The target is a GatB/YqeY domain-containing protein from Desulfovibrionaceae.

Target sequence: MSLIEQIDKDYITAYKAKDAVKKTVLRHLKTAIKNRMVDLKEETLSDDDVLDLVSKQIKQRKDSIEQYESAGRPELAETEAIEIKALAGYMPPELSTEELEAAVDKAIADIGASKMQDMGKVMQAIMAAHKGQVDGKALSSLVRSRLS

Starting binder sequence: SIPEILRAERDFLERFIKVAEEENAQEDPDGDPDGDPEAVARDNARPRARSALRTVLRLERELQ

The two are predicted to dock like this:
């Protein structure tokens, strides 16, 4: 069953159960999927395309949390955090710290990276190999520490 | 004044988001999930309203 099919099923379930958080989150996600299909002139999306949309929506909400907390509005940040939890259920598991360190060390060795100017190349390789499984901040910090 | 305009816009956006959430909560669970175009349009407008609210909050802080 594709992610689109799973999201569609989960939306109907949430709608009928009056699960306001999941209903709202999944309705918005379904719209983003439909808009992306229109933009690409496709009748469906791959699971990778759907994961990109889920990741974008998680990032948007994380940015909102930072702004709401800076504005002294933690109650608004809490709402965003609850919605992130609902979206995170569609993402593959993140790499453990140990797995991430091993992947970074391998990529540096494979590329022959030694300088900070190589950082983008290393990060791109990791993100391509482990799509949706890597926290960008954690990766950036790790790569910087390995190349500095 | 610019601070008064920003405060009014913040208040409007927060009310818009709150009303949209309340209307979503009142939807009939036995109804057709896709059969109410106004509900779909309202939920689609909320991300834009949230983005605008983030901008207004940032600008208010910059003017303090």
């Amino acid at each position: 069953m594709s992610l689109i099919e799973q999201i569609d099923k989960d939306y109907i379930t949430a709608y009928k159960a009056k699960d306001a958080v999941k209903k709202t989150v999944l309705r918005h996600l379904k719209t983003a999927i439909k808009n992306r299909m229109v933009d690409l002139k496709e009748e469906t999306l791959s699971d990778d395309d759907v994961l990109d949309l889920v990741s974008k929506q998680i990032k948007q909400r994380k940015d909102s949390i930072e702004q709401y907390e800076s504005a002294g509005r933690p109650e608004l940040a809490e709402t965003e955090a609850i919605e992130i939890k609902a979206l995170a259920g569609y993402m593959p598991p993140e790499l453990s710290t140990e797995e991430l360190e091993a992947a970074v060390d391998k990529a540096i060795a494979d590329i022959g990276a030694s300088k900070m100017q190589d950082m983008g190349k290393v990060m791109q390789a990791i993100m391509a190999a482990h799509k949706g499984q890597v926290d960008g901040k954690a990766l950036s910090s790790l790569v910087r520490s390995r190349l500095s | 004044s610019i601070p008064e305009i920003l405060r009014a816009e913040r208040d409007f956006l927060e009310r818009f988001i709150k009303v949209a959430e309340e209307e979503n909560a009142q939807e009939d669970p036995d109804g057709d999930p896709d059969g109410d175009p106004e509900a779909v349009a309202r939920d689609n407008a909320r991300p834009r309203a949230r983005s605008a609210l983030r901008t207004v909050l940032r600008l208010e802080r910059e003017l303090q």

All structures and outcomes described here are predictions from a structural model, unverified by experiment.

Trial 1 makes the binder swaps Glu27Ala and Asp34Glu, and predicted association is disfavored relative to the starting binder, which remains the working design, the best so far. The binder's loop residue Glu27 forms salt bridges with target Lys23 and Arg27, while its Asp34 only grazes target Tyr11. The variant cannot be placed reliably. Alanine cannot form those bridges, a plausible cause, though the swaps are not tested separately.

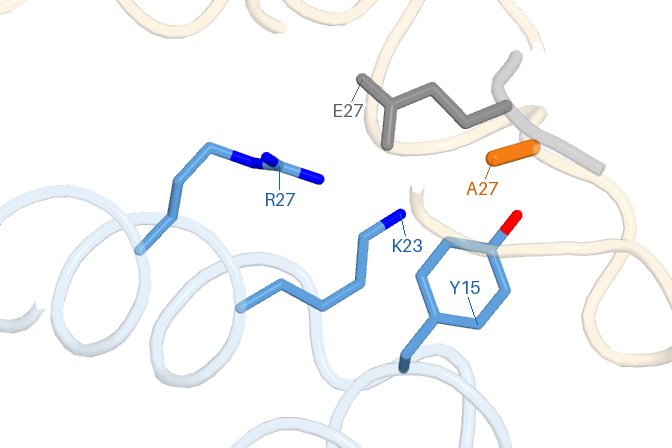
Glu27Ala beside target Tyr15, Lys23 and Arg27, with the old side chain gray, the new one orange and target residues blue. Dashes in these pictures mark polar contacts in a single prediction; some don't hold up in repeat predictions, and the text doesn't count them.

Trial 2 pairs Glu14Val with Arg50Leu, and the predicted effect is to reduce binding. Glu14, on the binder's first helix, forms a salt bridge with target Arg73, and Arg50, on its second, bridges to target Glu80 and Glu83. No dependable pose emerges, perhaps because both swaps offer hydrocarbon to charged partners.

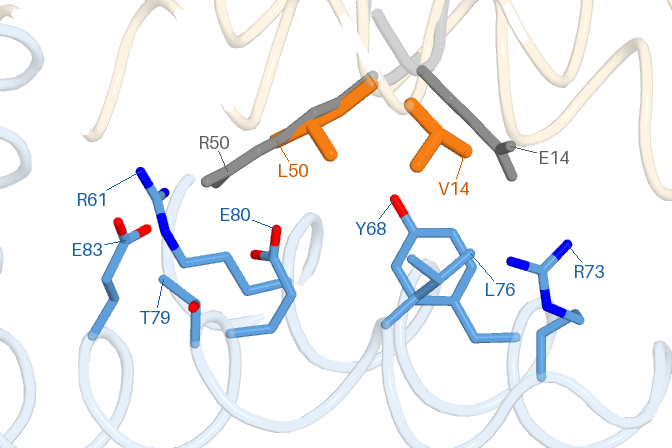
Arg50Leu and Glu14Val with target residues including Arg73, Glu80 and Glu83.

In trial 3, according to the prediction, the Asp34Tyr and Arg54Gln variant binds better than the working design. In the loop, Tyr34 lies against target Tyr11 and Ile12, a nonpolar patch that should suit a ring better than a carboxylate. On the second helix, Gln54 keeps arginine's hydrogen bond to target Ser64 and contact with Gln67, but trades Asp63 for Tyr68. Elsewhere, binder Asp43 gains a hydrogen bond to target Thr24, binder Leu53 leaves target Tyr68, and binder Arg61 loses its hydrogen bond to target Gln67. Neither swap can be credited alone, and both are carried forward.

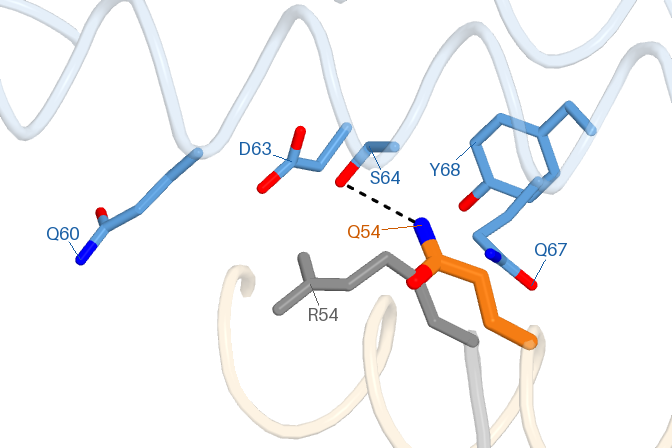
Arg54Gln among target Gln60, Asp63, Ser64, Gln67 and Tyr68.

If the binder takes on Asp28Tyr, Gly31Met and Pro33Lys, as in trial 4, its engagement is expected to be severely impaired. In the working loop, Asp28 has a backbone hydrogen bond with target Tyr15, which Gly31 just brushes. Binder Pro33 has one with target Tyr11 and rests against both tyrosines. The variant's position is uncertain, but replacing a flexible glycine and a rigid proline together could well reshape the loop.

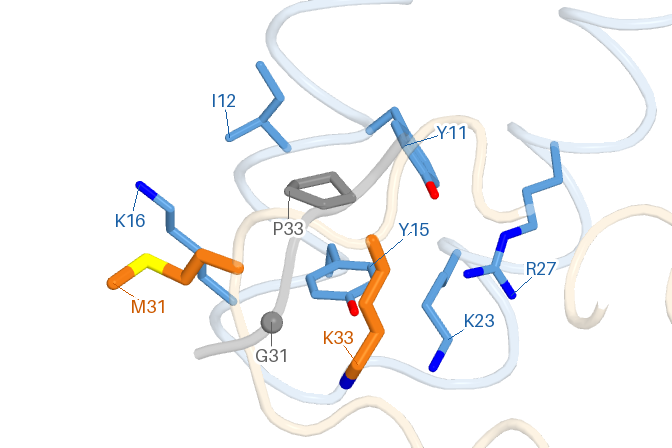
Pro33Lys and Gly31Met, laid onto the earlier pose, near target Tyr11, Ile12 and Tyr15.

With Gln54Arg and Leu57Phe in trial 5, predicted binding weakens. On the second helix, Phe57 keeps leucine's contacts with target Tyr68, Ala71 and Arg73 and adds Leu76. Binder Arg54 still hydrogen bonds to target Ser64, but exchanges Gln67 and Tyr68 for Asp63. The contacts that binder Leu53 and Arg61 lost in trial 3 return, while hydrogen bonds to target Thr24 and the Ser70 backbone disappear. These mixed changes give no clear cause.

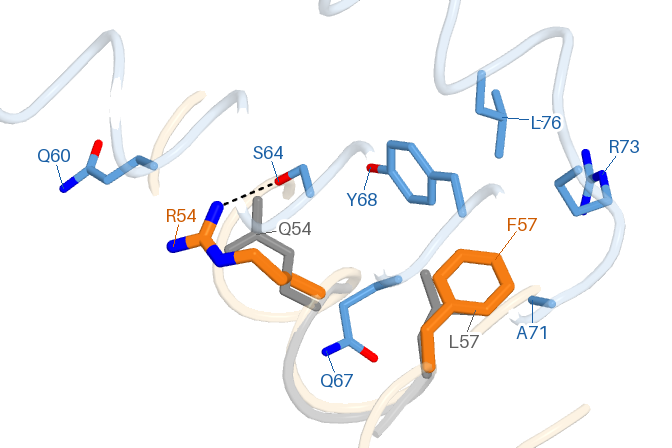
Leu57Phe and Gln54Arg, with the old binder laid onto the new pose, near target Ser64, Tyr68, Ala71 and Leu76.

For the binder carrying Arg50Lys and Gln54Arg in trial 6, modelled association is less favorable than for the working design. Lys50 preserves the salt bridges to target Glu80 and Glu83 but loses the packing against Glu80. Binder Arg54 here makes no hydrogen bond to target Ser64. Either loss might matter.

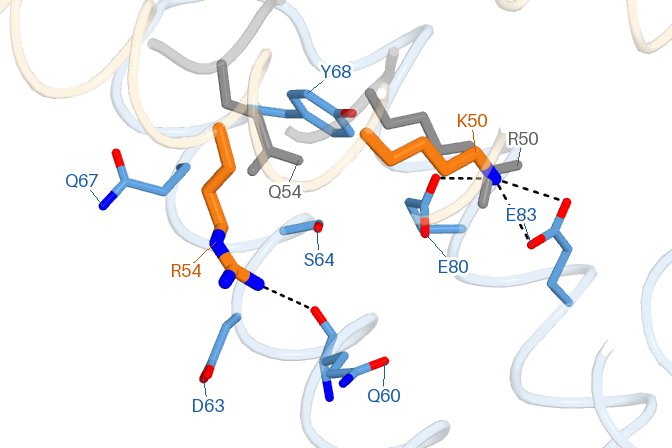
Gln54Arg and Arg50Lys with target residues including Ser64, Gln67, Glu80 and Glu83.

Trial 7 combines Glu9Met and Gln54Arg, and their computed effect is to reduce binding. Position 9, on the binder's first helix, has no consistent target contact as either residue. Binder Arg54 keeps the hydrogen bond to target Ser64 but lacks glutamine's contact with Tyr68, a thin basis for an explanation.

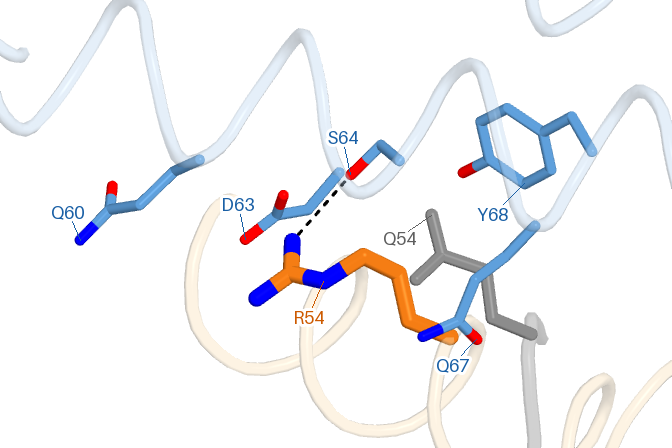
Gln54Arg beside target Asp63, Ser64, Gln67 and Tyr68.

In trial 8, the Glu21Arg, Gly31Lys and Arg50Phe variant is predicted to bind far worse than the working design. Binder Glu21, on the first helix, and Gly31 only skim target Thr79 and Tyr15, respectively, whereas Arg50 pairs with the target's Glu80 and Glu83. The model finds no convincing placement. An uncharged ring facing those acids is one suspect, and the new positive charges are others.

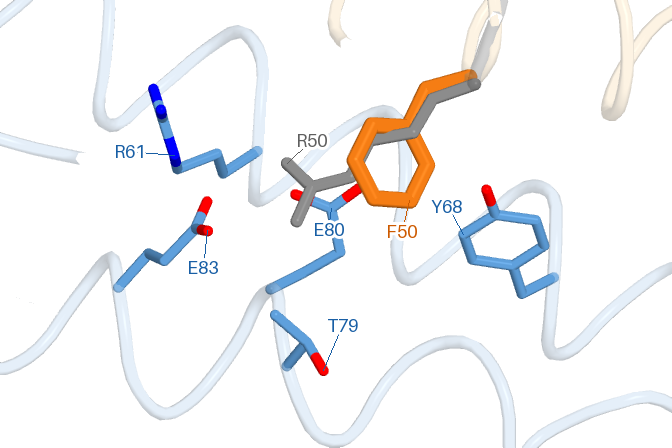
Arg50Phe, laid onto the earlier pose, near target Arg61, Glu80 and Glu83.

When the binder takes on Glu27Arg and Gly31Thr in trial 9, its predicted engagement is greatly impaired. The first swap puts a positive charge where glutamate paired with target Lys23 and Arg27, probably turning attraction into repulsion. The second may constrain the loop beside target Tyr15. Without a reliable pose, both ideas remain inferences.

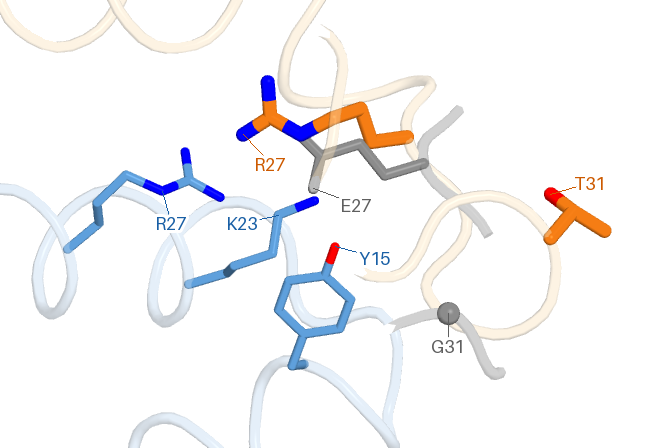
Glu27Arg and Gly31Thr beside target Tyr15, Lys23 and Arg27.

With Ala39Met and Pro47Ala in trial 10, computed binding weakens. Both sit on the second helix, where position 39 hardly reaches target Arg27 before or after. Binder Pro47 rests against target His28, but Ala47 has no stable contact here. Hydrogen bonds from binder Asp43 to target Thr24 and binder Asn44 to target Thr31 also vanish, suggesting that this stretch sits less snugly.

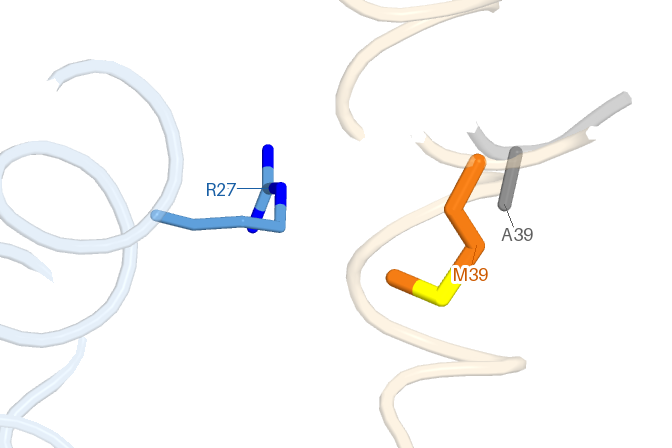
Ala39Met near target Arg27, with the old binder laid onto the new pose.

For the binder carrying Glu27Asp and Arg46Gln in trial 11, predicted association is disfavored relative to the working design. The shorter Asp27 still bridges to target Lys23 and Arg27 and also touches Tyr15. On the second helix, Gln46 meets target His28 but gives up arginine's salt bridge to Glu83. That lost pairing may be the cost, although the shorter acid could contribute.

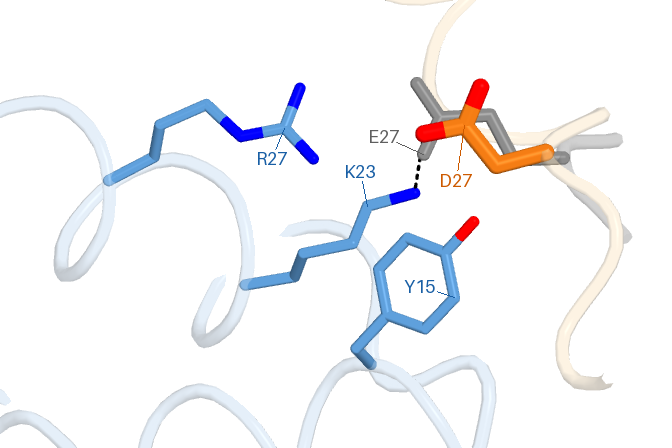
Glu27Asp beside target Tyr15, Lys23 and Arg27.

Trial 12 brings Pro29Glu, Asp43Tyr and Arg46His, and their predicted effect is to reduce binding sharply. Beforehand, the loop's Pro29 lies against target Lys16 and Lys18. On the binder's second helix, Asp43 hydrogen bonds to target Thr24 and bridges to target Arg27, while Arg46 bridges to target Glu83. The variant has no trustworthy pose, plausibly because charge pairing and loop packing are disturbed together.

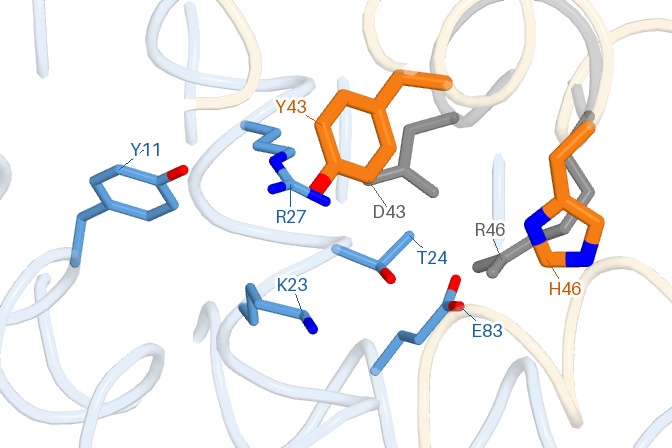
Asp43Tyr and Arg46His, laid onto the earlier pose, near target Thr24, Arg27 and Glu83.

In trial 13, according to the model, the Arg50Lys and Leu57Arg variant binds far worse than the working design. Its contacts cannot be assigned. Lys50 could still reach target Glu80 and Glu83 in trial 6, so suspicion leans toward binder position 57, where a leucine nestled against target Tyr68, Ala71 and Arg73 becomes a cation that Arg73 may repel.

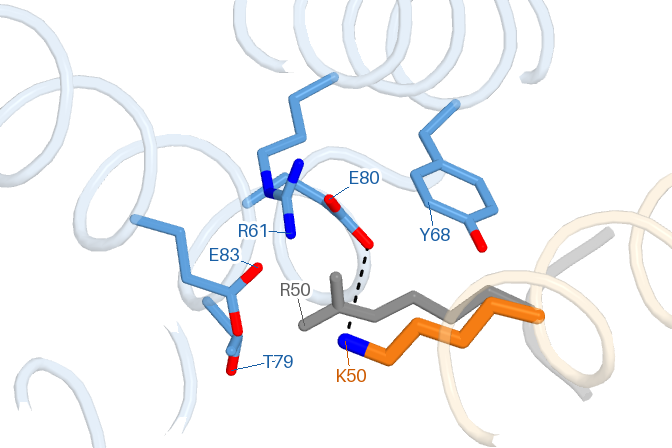
Arg50Lys near target Arg61, Glu80 and Glu83.

If the binder takes on Glu9Met, Pro47Ala and Gln54Arg, as in trial 14, its engagement is expected to be enhanced. Met9 still has no regular partner, Ala47 this time keeps the contact with target His28, and Arg54 touches target Asp63 and hydrogen bonds to Ser64. In the loop, Pro33 gains target Ile12 and Tyr34 shifts from target Tyr11 to Asp8. Meanwhile binder Asp43 leaves target Thr24, and binder Arg42 nears the like-charged target Arg27.

This variant differs from that of trial 7 only by Pro47Ala, so alanine helps in this setting, perhaps because it suits a helix better than proline. Trial 10 shows that it does not guarantee a gain in other company. All three swaps enter the working design.

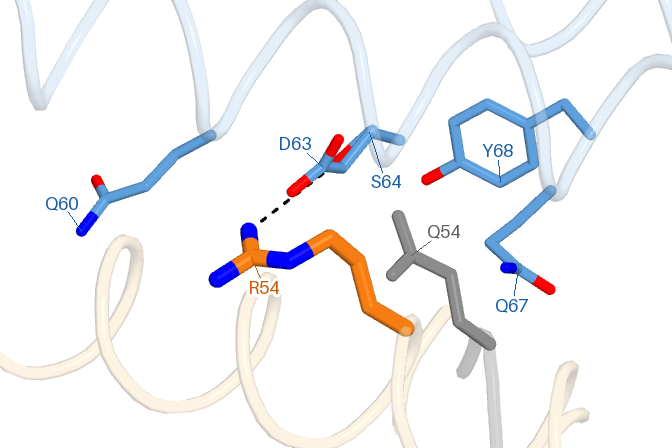
Gln54Arg among target Gln60, Asp63, Ser64, Gln67 and Tyr68.

With Pro33Ile and Arg58Asn in trial 15, predicted binding weakens greatly. Binder Ile33 still touches target Tyr11 but loses the backbone hydrogen bond to it, and exchanges Ile12 and Tyr15 for Arg27 and Lys30. Position 58, on the second helix, stays marginal, although nearby binder residues gain contacts with target Gln67, Ser70 and Arg73. Losing proline's fit against the tyrosines seems the likelier cause.

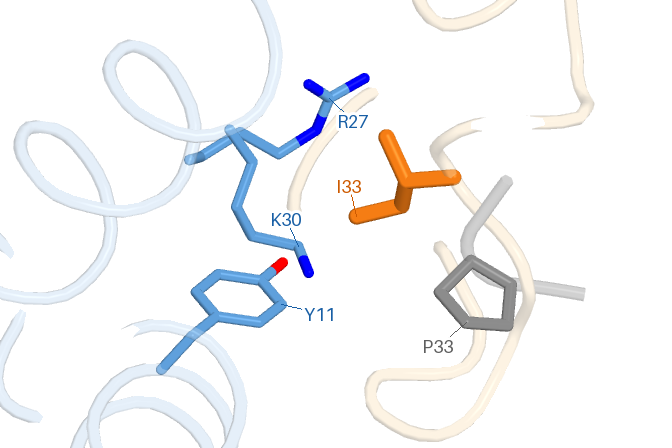
Pro33Ile near target Tyr11, Arg27 and Lys30, with the old binder laid onto the new pose.

For the binder carrying Ala39Ser, Arg50Asp and Leu53Trp in trial 16, computed association is strongly disfavored relative to the working design. No pose is credible. Binder Ala39 scarcely touched target Arg27, but Asp50 would set an acid against arginine's former partners, target Glu80 and Glu83. Tryptophan may also crowd the spot where binder Leu53 meets target Tyr68.

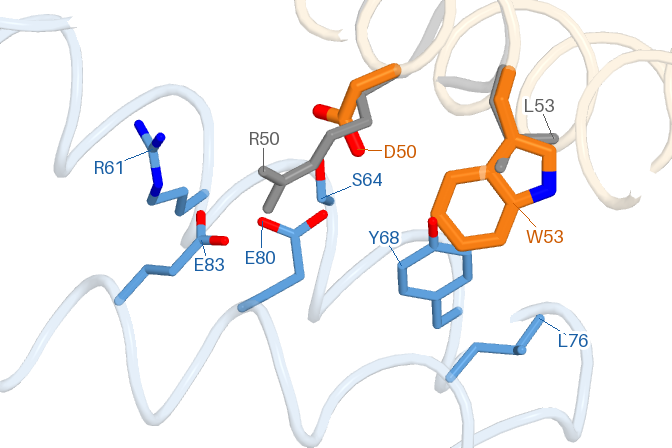
Arg50Asp and Leu53Trp, laid onto the earlier pose, near target Tyr68, Glu80 and Glu83.

Trial 17 pairs Asn44Ser with Leu57Phe, and the predicted effect is to improve binding. Binder position 44 only brushes target His28 and Thr31, before and after. Binder Leu57 by now touches target Gln67 and Tyr68, whereas Phe57 spans Tyr68, Ala71, Arg73 and Leu76. The ring may cover this largely nonpolar patch better, but it made the same contacts in the losing trial 5, so Ser44 or earlier swaps may matter too. Both swaps are kept.

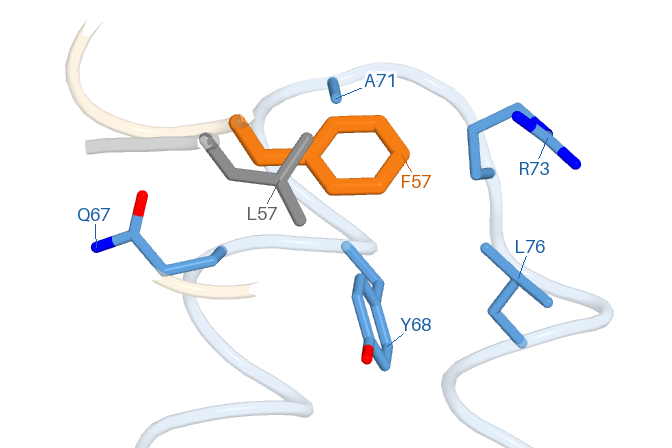
Leu57Phe among target Gln67, Tyr68, Ala71, Arg73 and Leu76.

The best design overall carries Glu9Met, Asp34Tyr, Asn44Ser, Pro47Ala and Leu57Phe, with position 54 back to arginine, and is predicted to bind far better than the start.

Final sequence: SIPEILRAMRDFLERFIKVAEEENAQEDPDGDPYGDPEAVARDSARARARSALRTVFRLERELQ

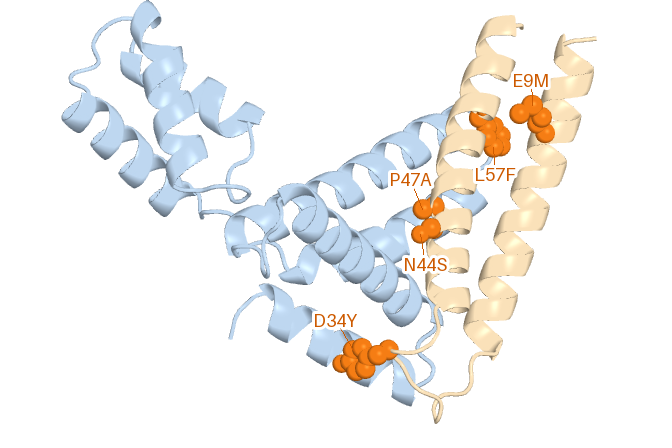
The final complex, with the target pale blue, the binder pale orange and side chains that differ from the start as orange spheres.

For this target, the predictions favor matching charge patch by patch. Binder Glu27 faces target Lys23 and Arg27, binder Asp43 shares that arginine, and binder Glu14 faces target Arg73. Conversely, the binder's Arg46 and Arg50 meet the acidic patch of target Glu80 and Glu83. Every variant altering binder position 27 or 50 fares worse, even with the charge conserved, though always alongside other swaps.

The predictions also favor rings and nonpolar side chains around those charges. In the loop, Pro29 lies against target Lys16 and Lys18, Pro33 against target Tyr11, Ile12 and Tyr15, and Tyr34 against target Asp8 and Ile12. On the second helix, Leu53 and Phe57 cover the area around target Tyr68, a small Ala47 meets target His28, and either arginine or glutamine at 54 can hydrogen bond to target Ser64. Choices at binder positions 47, 54 and 57 appear in both gains and losses, so they are best judged in combination. What the predictions disfavor is removing or reversing paired charges, replacing the loop's prolines or Gly31, and putting a positive charge at binder position 57.